The binder covered a patch of loops, short helices and neighbouring strands on a blue (type 1) copper domain-containing protein from Chloroflexota. It was a nanobody of 125 residues, and it met this surface with its CDR loops and one side of its framework. Nobody measured binding: every structure and outcome here was predicted computationally.

The target sequence, which may be one domain of a larger protein: MLSGVPWLTGCGGAAEPIVEMGDGVQFDPLTLTVKVGATVTWQNTSTGMVHTATGDPAAVVDPANVRLPAGAAPWDSGPIRGGGSWSYRFDLPGEYRYCCVPHELAGMVATIVVEP

The starting nanobody: QVQLVESGGGSVQAGGSLRLSCAASGRTISTYAVAWFRQAPGKERENVAVINPSGSGTYYAESVKGRFTISRDNAKNTVYLQMNSLKPEDTAVYYCAAFELVERGGRLISTEVYWGQGTQVTVSS

The predicted pose of the binder on its target:
């Protein structure tokens, strides 16, 4: 092991936490657990659909589809086109429910769990 | 399985109207969300409108707000897209998609998507 940074070297192959968004109009995985300070990357693997990763209750049709921990700022990727990606660093622990705005009513809703 | 068949497409001059239908068979889709998508040659597939199972919630792409209306008739197992004030840029193949939902964590989440074969809409200037 490397003293002081074993976890950084232990992630060498698997790398960053990734959520895929494809033609199935779902986030994969539906629940992703990370540690505080992690950067999560959303990848649009679809053949041309536009997706978003949106954690802003003001930006969605049903505000109950978005839930942020107390004190967390809202976030919104905006349009992520097919083949594109977007990343966000989670600095506040808690449970983040979020959705894809164009596909919210089709049930494209997911969760990031940020552990301390 | 669910089969979806779109109808109502065709050619129309700019400023005209068309009403698309998405008729489902095999299963009732009354508990499904339904969306209309469109794709023009060389363009990305675009979500046009979505309606939740009850019909109480709708979403529209900015490019069609105020011109298109999505609605559903669950007794007929059919979803509609009323397209008014059509523009040449609305020219595309239009697809409906039905999303099977399950309840998880107090919210409805999609587990399966069924696609129609598409219907052509052509708007000439």
């Amino acid at each position: 092991m490397l003293s002081g940074v074993p976890w950084l070297t232990g992630c060498g192959g698997a790398a960053e936490p990734i959520v895929e968004m494809g033609d199935g109009v779902q986030f994969d995985p539906l629940t992703l657990t990370v540690k505080v300070g992690a950067t999560v990357t959303w990848q649009n693997t679809s053949t041309g659909m536009v997706h978003t990763a949106t954690g802003d209750p003001a930006a969605v049709v049903d505000p109950a589809n978005v839930r942020l921990p107390a004190g967390a700022a809202p976030w919104d990727s905006g349009p992520i086109r097919g083949g594109g990606s977007w990343s966000y660093r989670f600095d506040l622990p808690g449970e983040y429910r979020y959705c894809c705005v164009p596909h919210e009513l089709a049930g494209m809703v997911a969760t990031i769990v940020v552990e301390p | 399985q669910v089969q979806l068949v779109e109808s109502g497409g065709g050619s129309v001059q700019a400023g005209g109207s068309l009403r698309l239908s998405c008729a489902a068979s095999g299963r009732t889709i009354s508990t499904y969300a339904v969306a209309w998508f469109r794709q023009a040659p060389g363009k990305e597939r675009e979500n046009v409108a979505v309606i939740n199972p009850s019909g109480s919630g709708t979403y529209y792409a900015e490019s069609v707000k105020g011109r298109f209306t999505i609605s559903r008739d669950n007794a007929k197992n059919t979803v509609y897209l009323q397209m008014n004030s059509l523009k040449p840029e609305d020219t595309a193949v239009y697809y409906c998609a039905a999303f099977e939902l399950v309840e998880r964590g107090g919210r409805l989440i999609s587990t399966e998507v069924y696609w129609g074969q598409g219907t052509q809409v052509t708007v000439s200037s």

Numbering runs sequentially along each chain and follows no antibody scheme. At the start, binder framework residues F37, E44, R45, N47 and W115 lay against the target loops bearing G48, M49, R81, P102 and H103. The binder's CDR1 and CDR2 met target P102, L105 and A106, while its CDR3 stretched from target G24 to R97. Each mutant was compared with the template, the best design up to that point. All swaps were in the binder and came in groups, so no single one could be given the credit or blame.

The first mutant combined Y59T in CDR2 with L101F and L108F in CDR3. Y59 had rested on target P102, while both leucines only grazed target G107, with L101 also near A106. The swaps were predicted to impair binding severely, and the model could not place the mutant reliably. Aromatic rings stack well on proline, so losing the tyrosine may have mattered, as may the added bulk in CDR3.

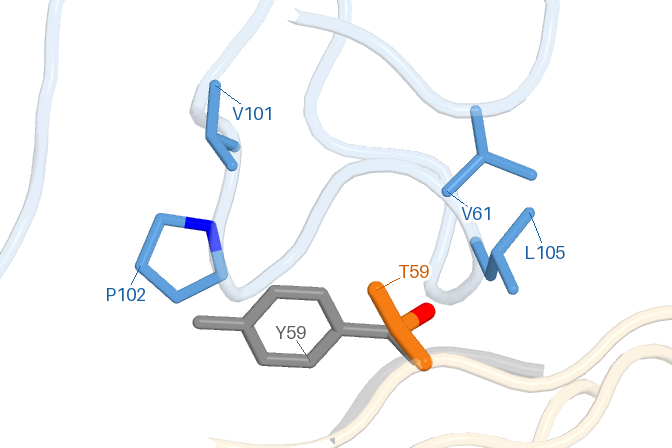
Close-up of Y59T near target V61, V101, P102 and L105, with the old side chain in gray, the new one in orange and target residues in blue. Here and below, any dashes link polar atoms that lie close in one sampled model; a bond that most other predictions lack is treated as absent in the text.

T58K and R107K came next. CDR2 residue T58 had brushed target V61 and L105. R107, in CDR3, had formed a salt bridge with target D62 and a hydrogen bond with N65, and lay against A64 and the like-charged R97. Predicted affinity was lower, and no dependable pose emerged. Lysine keeps the charge but lacks arginine's flat, hydrogen-bonding guanidinium group, which suggested that charge alone might not suffice here.

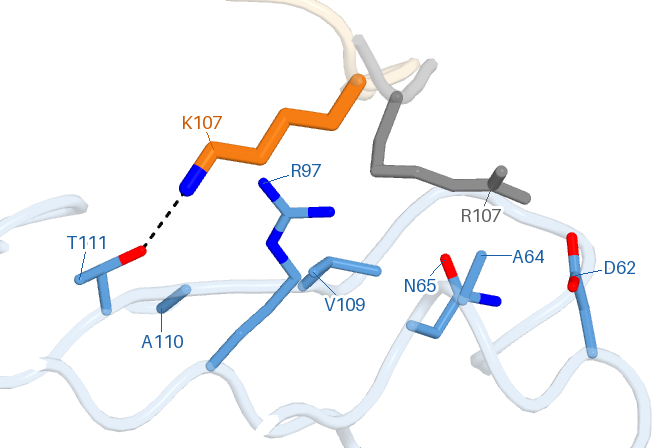
R107K with target D62, A64, N65 and R97.

Another mutant carried N52D in CDR2 with R104N and L108Y in CDR3. The old residues had made only glancing contact with target L105, L30 and G107, respectively. The set was predicted to be harmless but no help, and the template stayed. The binder took a different pose, with Y108 against target V50, P79, V101 and P102, while D52 and N104 had no lasting partner. The tyrosine's new packing may simply have offset what the move gave up.

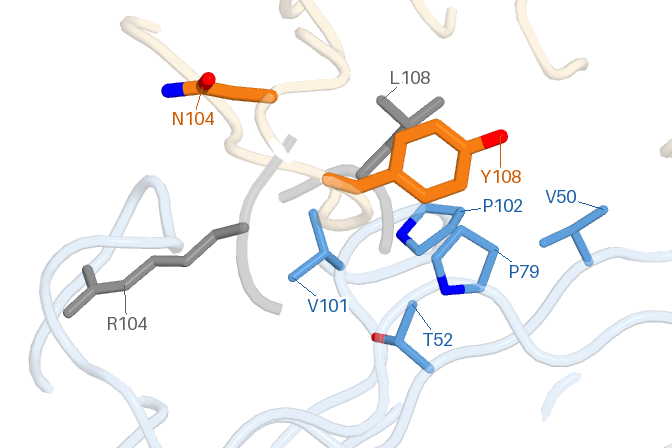
L108Y and R104N with target V50, P79, V101 and P102.

I109L, T111I and V113I all fell in CDR3. I109 had packed against target L30 and V113 against G24, while binder T111 skimmed Q26. This mutant came out far behind in the prediction, with no trustworthy placement. The swaps were chemically modest, so this stretch of the loop may have been sensitive to side-chain shape.

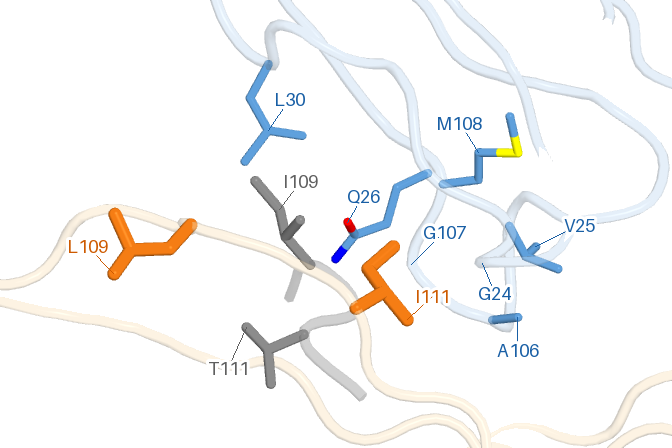
I109L and T111I with target G24, Q26, L30 and G107.

G57L in CDR2 was joined by L108T and I109R. G57 had hardly reached target L105, L108 had grazed G107, and I109 had leaned on L30. These swaps were predicted to improve binding, and all three entered the template. L57 now packed against target V61 and L105, plausibly covering a hydrophobic patch that glycine left open. R109 still lay on target L30, probably through its aliphatic stem, and T108 stayed marginal. The gain came despite losing binder A33's packing on target A106, the hydrogen bond from binder G105 to target R97, and R107's salt bridge with target D62.

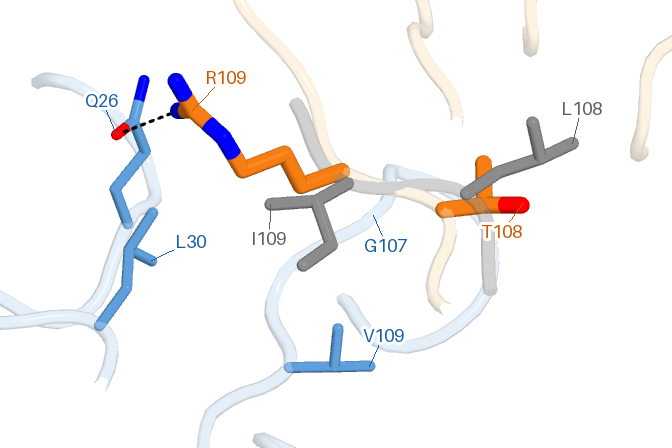
I109R and L108T with target Q26, L30, G107 and V109.

F99R and T111G were then made in CDR3, where F99 had sat on target V25 and A106 and binder T111 had brushed Q26. By the model, the mutant was much less likely to bind, and its position was unresolved. A charge on that nonpolar patch was probably costly, and glycine may have loosened the loop.

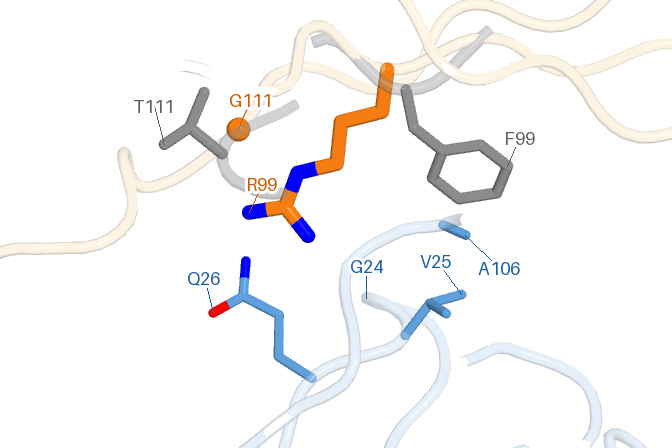
F99R and T111G with target G24, V25, Q26 and A106.

The next mutant brought together L57F, Y59H and T108P. L57 had covered target V61 and L105, Y59 had covered V101 and P102, and T108 had lightly touched G107 and V109. The combination was predicted to be very harmful and yielded no reliable complex. Both CDR2 side chains changed shape over a hydrophobic surface, while proline constrained the CDR3 backbone, and any of these could have spoiled the fit.

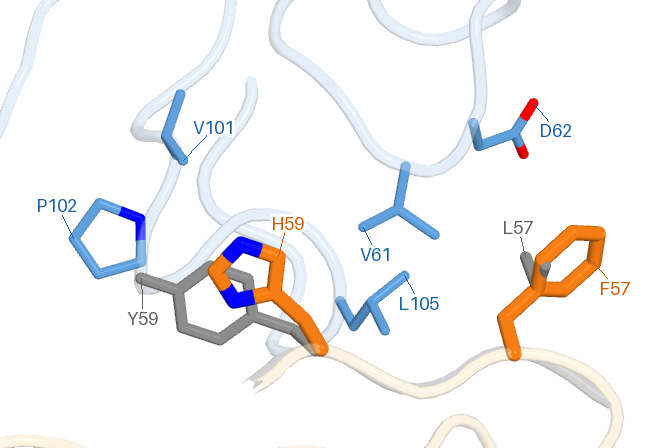
L57F and Y59H with target V61, V101, P102 and L105.

R104G and E112D altered CDR3 residues that had no persistent contact with the target. Predicted affinity was higher, and the template took on both swaps. G104 still had no partner and D112 only skimmed target Q26, so direct contacts did not explain the gain. Elsewhere, binder V50 packed on target A106, R107 packed on target A64, and the G105 backbone regained its hydrogen bond to target R97. The swaps may have let the loop settle more comfortably.

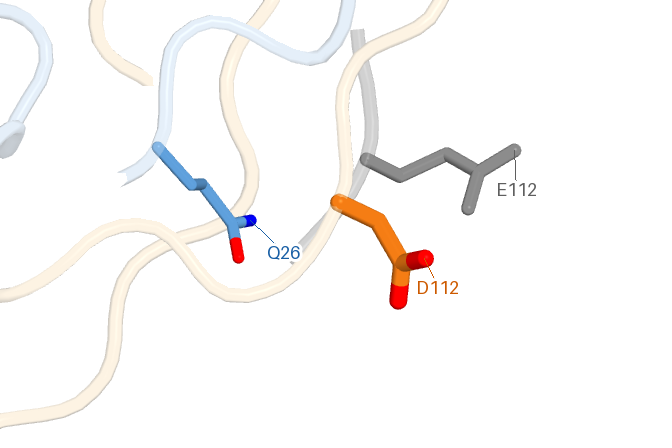
E112D beside target Q26.

F99I, G106T and R107L followed. F99 had covered target V25 and A106, and G106 had just reached A64. R107 by then lay against target A64, N65, R97 and V109, with hydrogen bonds to target T111 and the backbone of A110. Binding was predicted to be strongly impaired, and the model settled on no pose. Leucine could not supply those hydrogen bonds, and isoleucine probably covered less than the phenyl ring had.

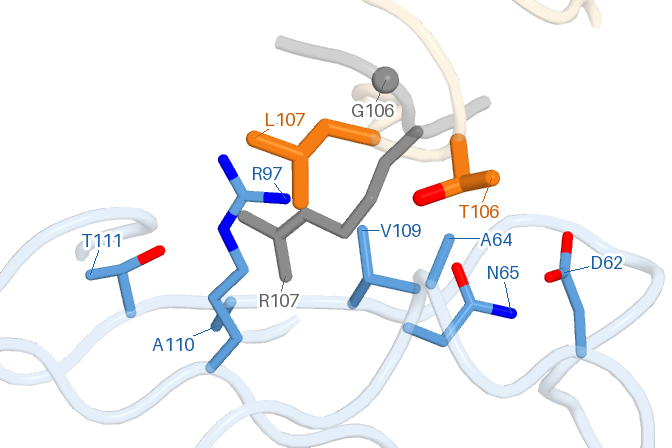
R107L and G106T with target A64, N65, R97, A110 and T111.

L57I was paired with R107V, changing the leucine on target V61 and L105 and the arginine that reached target A110 and T111. The pair came out behind in the prediction. I57 kept only target L105, and V107 only target R97. Binder V50 also left target A106, and R109 left target L30. Both new side chains branch close to the backbone and seemingly lacked the reach of the old ones.

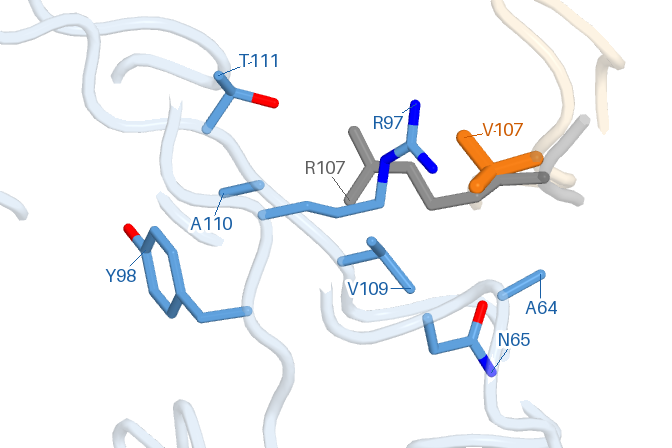
R107V with target A64, N65, R97, A110 and T111.

Y59F, G106E and R107N replaced the tyrosine on target P102, the glycine near A64 and the arginine spanning N65 to T111. Predicted affinity fell sharply. F59 still rested on target P102, E106 grazed R97, and N107 hydrogen-bonded to R97 but kept none of arginine's other partners. The backbone bonds from binder G105 to target R97 and from S110 to target G107 disappeared, as did R109's packing on target V109. Since the ring contact survived, CDR3 was the likelier source of trouble.

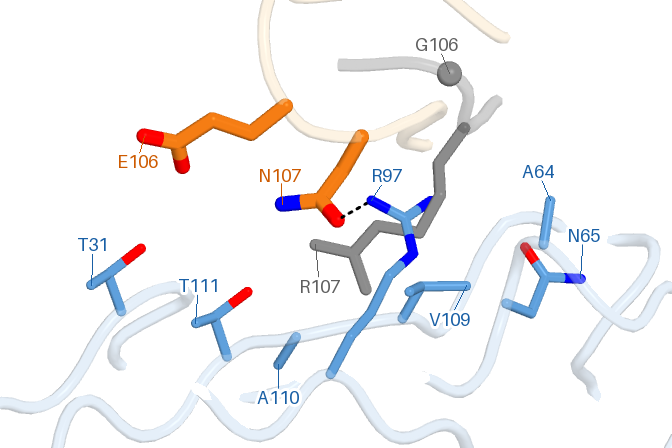
R107N and G106E with target A64, N65, R97 and T111.

A33P in CDR1 accompanied R109G. A33 had been in slight contact with target L105 and A106, and R109 had packed against L30 and V109. The mutant was far less likely to bind, by the model. P33 did pack on target L105 and A106, and Y59 picked up V101, but G109 scarcely reached L30. Binder R107 also slipped off target A64 and N65, and G105 lost its bond to target R97. Removing the side chain at 109 may have unseated the neighbouring loop.

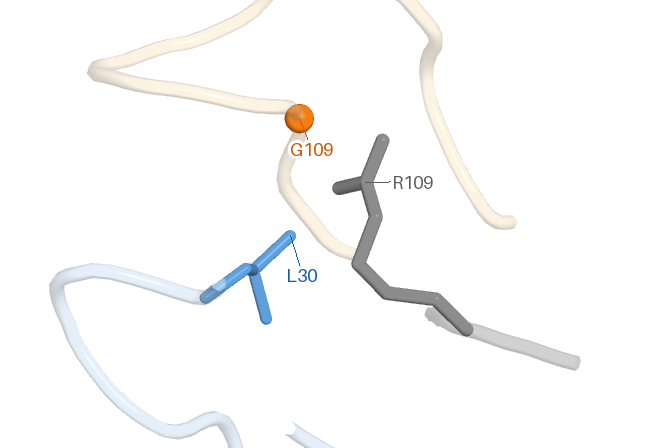
R109G beside target L30.

In another mutant, T58Y, R109Q and D112Y were combined. T58 had brushed target L105, R109 had lain across L30 and V109, and D112 had skimmed Q26. The swaps were predicted to be highly harmful, leaving no credible pose. Glutamine may have offered too little nonpolar surface, or the tyrosines may have crowded the interface edges.

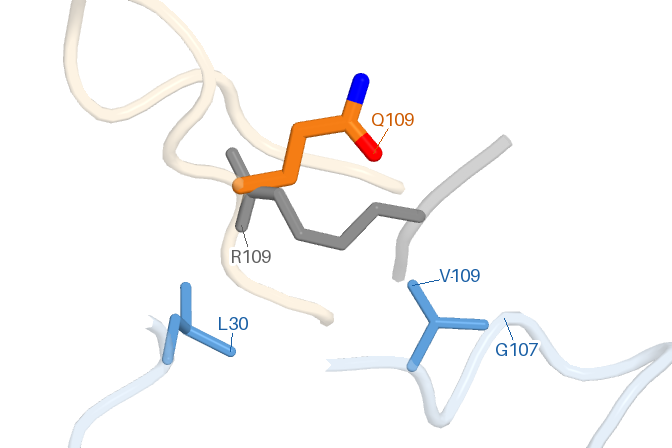
R109Q with target L30, G107 and V109.

Y59K and S110F changed the ring on target P102 and a CDR3 serine that nestled against target G107, with backbone hydrogen bonds to it and to Q26. The mutant finished well behind in the prediction and could not be positioned with confidence. Such a close backbone approach probably left no room for phenylalanine, and lysine was a poor substitute for a ring on proline.

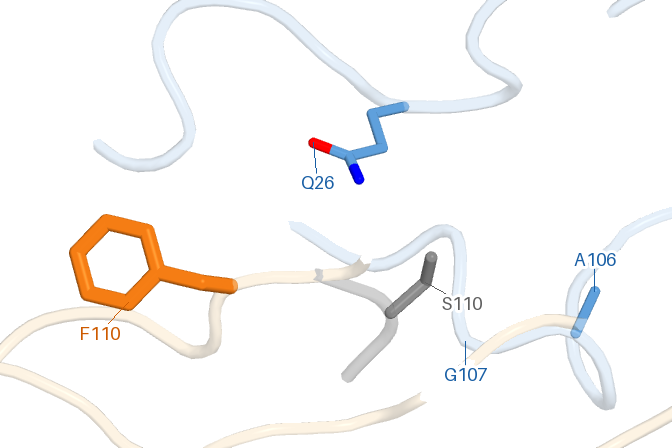
S110F with target Q26, A106 and G107.

F99W and S110T enlarged the residue on target V25 and A106 and the one bonded to Q26 and G107. They were predicted to impair binding greatly. W99 kept the same partners, but T110 lost the hydrogen bonds and merely grazed target Q26. Binder G105 lost its bond to target R97, and R107 its packing on target A64 and R97. An extra methyl or a larger ring may have been enough to lift CDR3 away.

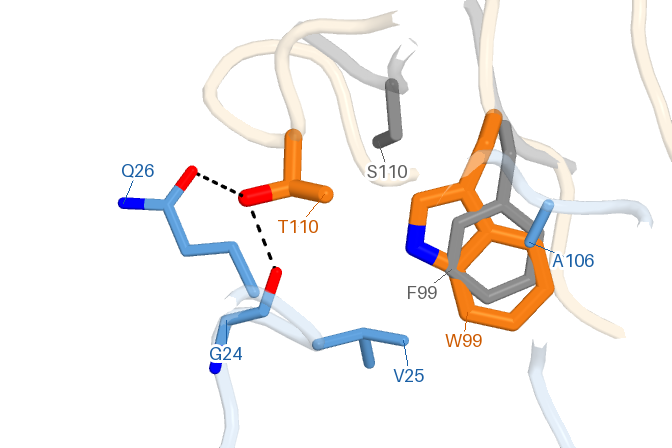
S110T and F99W with target G24, V25, Q26 and A106.

Y59R, L101T and D112E were tried together. Y59 had rested on target P102, L101 had brushed A106 and G107, and D112 had just touched Q26. Predicted affinity was much lower, with no convincing pose. The mutant put a charge beside the proline and undid an earlier adopted swap at 112, and either could have contributed.

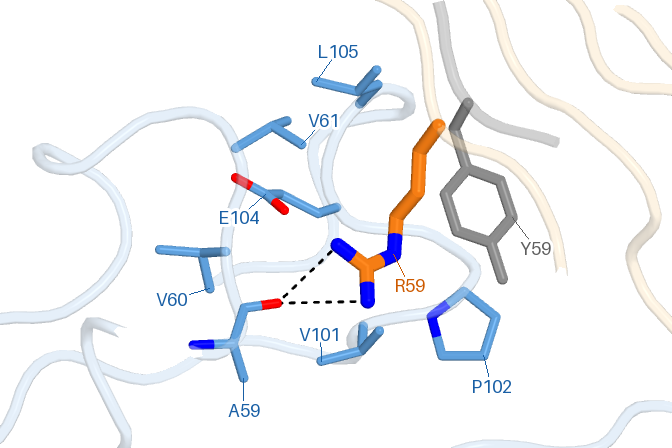
Y59R with target V61, V101, P102 and L105.

T108L and R109I restored the starting residues and were combined with S110P. T108 had grazed target G107 and V109, R109 had packed on L30 and V109, and S110 had bonded to Q26 and G107. This mutant was less likely to bind, by the model. L108 stayed marginal, I109 kept only target L30, and P110 packed on Q26 and G107 without hydrogen bonds, probably because proline has no backbone NH. Binder V50, G105 and R107 also lost contacts with target A106, R97 and A64, respectively.

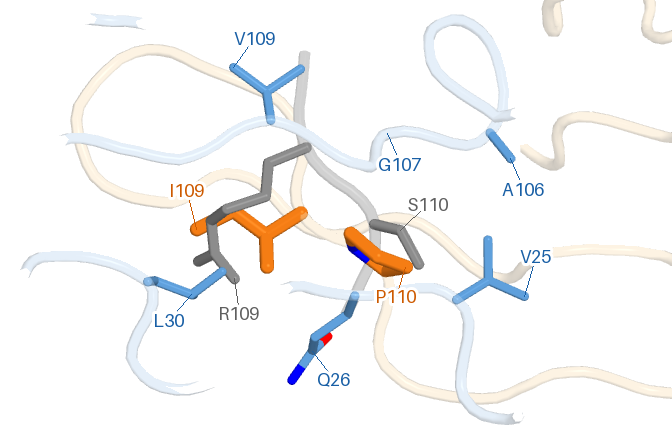
S110P and R109I with target Q26, L30, G107 and V109.

The best design overall carried G57L, R104G, L108T, I109R and E112D. It came out far ahead of the start in the prediction, with moderate confidence in its modelled interface.

Its sequence: QVQLVESGGGSVQAGGSLRLSCAASGRTISTYAVAWFRQAPGKERENVAVINPSGSLTYYAESVKGRFTISRDNAKNTVYLQMNSLKPEDTAVYYCAAFELVEGGGRTRSTDVYWGQGTQVTVSS

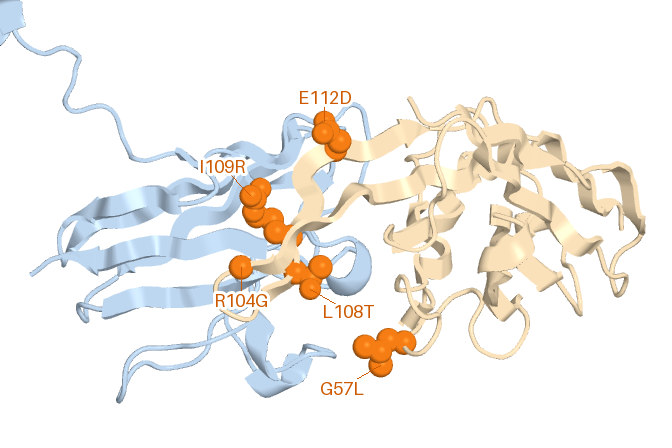
The whole final complex, with the target in pale blue, the binder in pale orange and side chains that differ from the start as orange spheres.

For this target, the predictions favored nonpolar cover in the middle of the site: binder L57 on target V61 and L105, V50 on L105 and A106, F99 on V25 and A106, and Y59 on P102. In CDR3 they favored a long, hydrogen-bonding arginine at 107, reaching target A110 and T111 despite the nearby R97, and another at 109, lying across target L30 and V109. A small serine at 110 suited the backbone pairing with target G107, and G104 and D112 together appeared to help the loop sit well. The framework contacts, including binder F37 and W115 on target M49 and E44's salt bridge with target R81, were retained but never varied.

The predictions went against every mutant that replaced R107, F99, Y59 or S110, although each carried other swaps as well. The changes they most suggested avoiding were shorter side chains at 107, charge at 59 or 99, added bulk or proline at 110, glycine or glutamine at 109, and anything that pulled the binder's CDR3 backbone away from target Q26 and G107.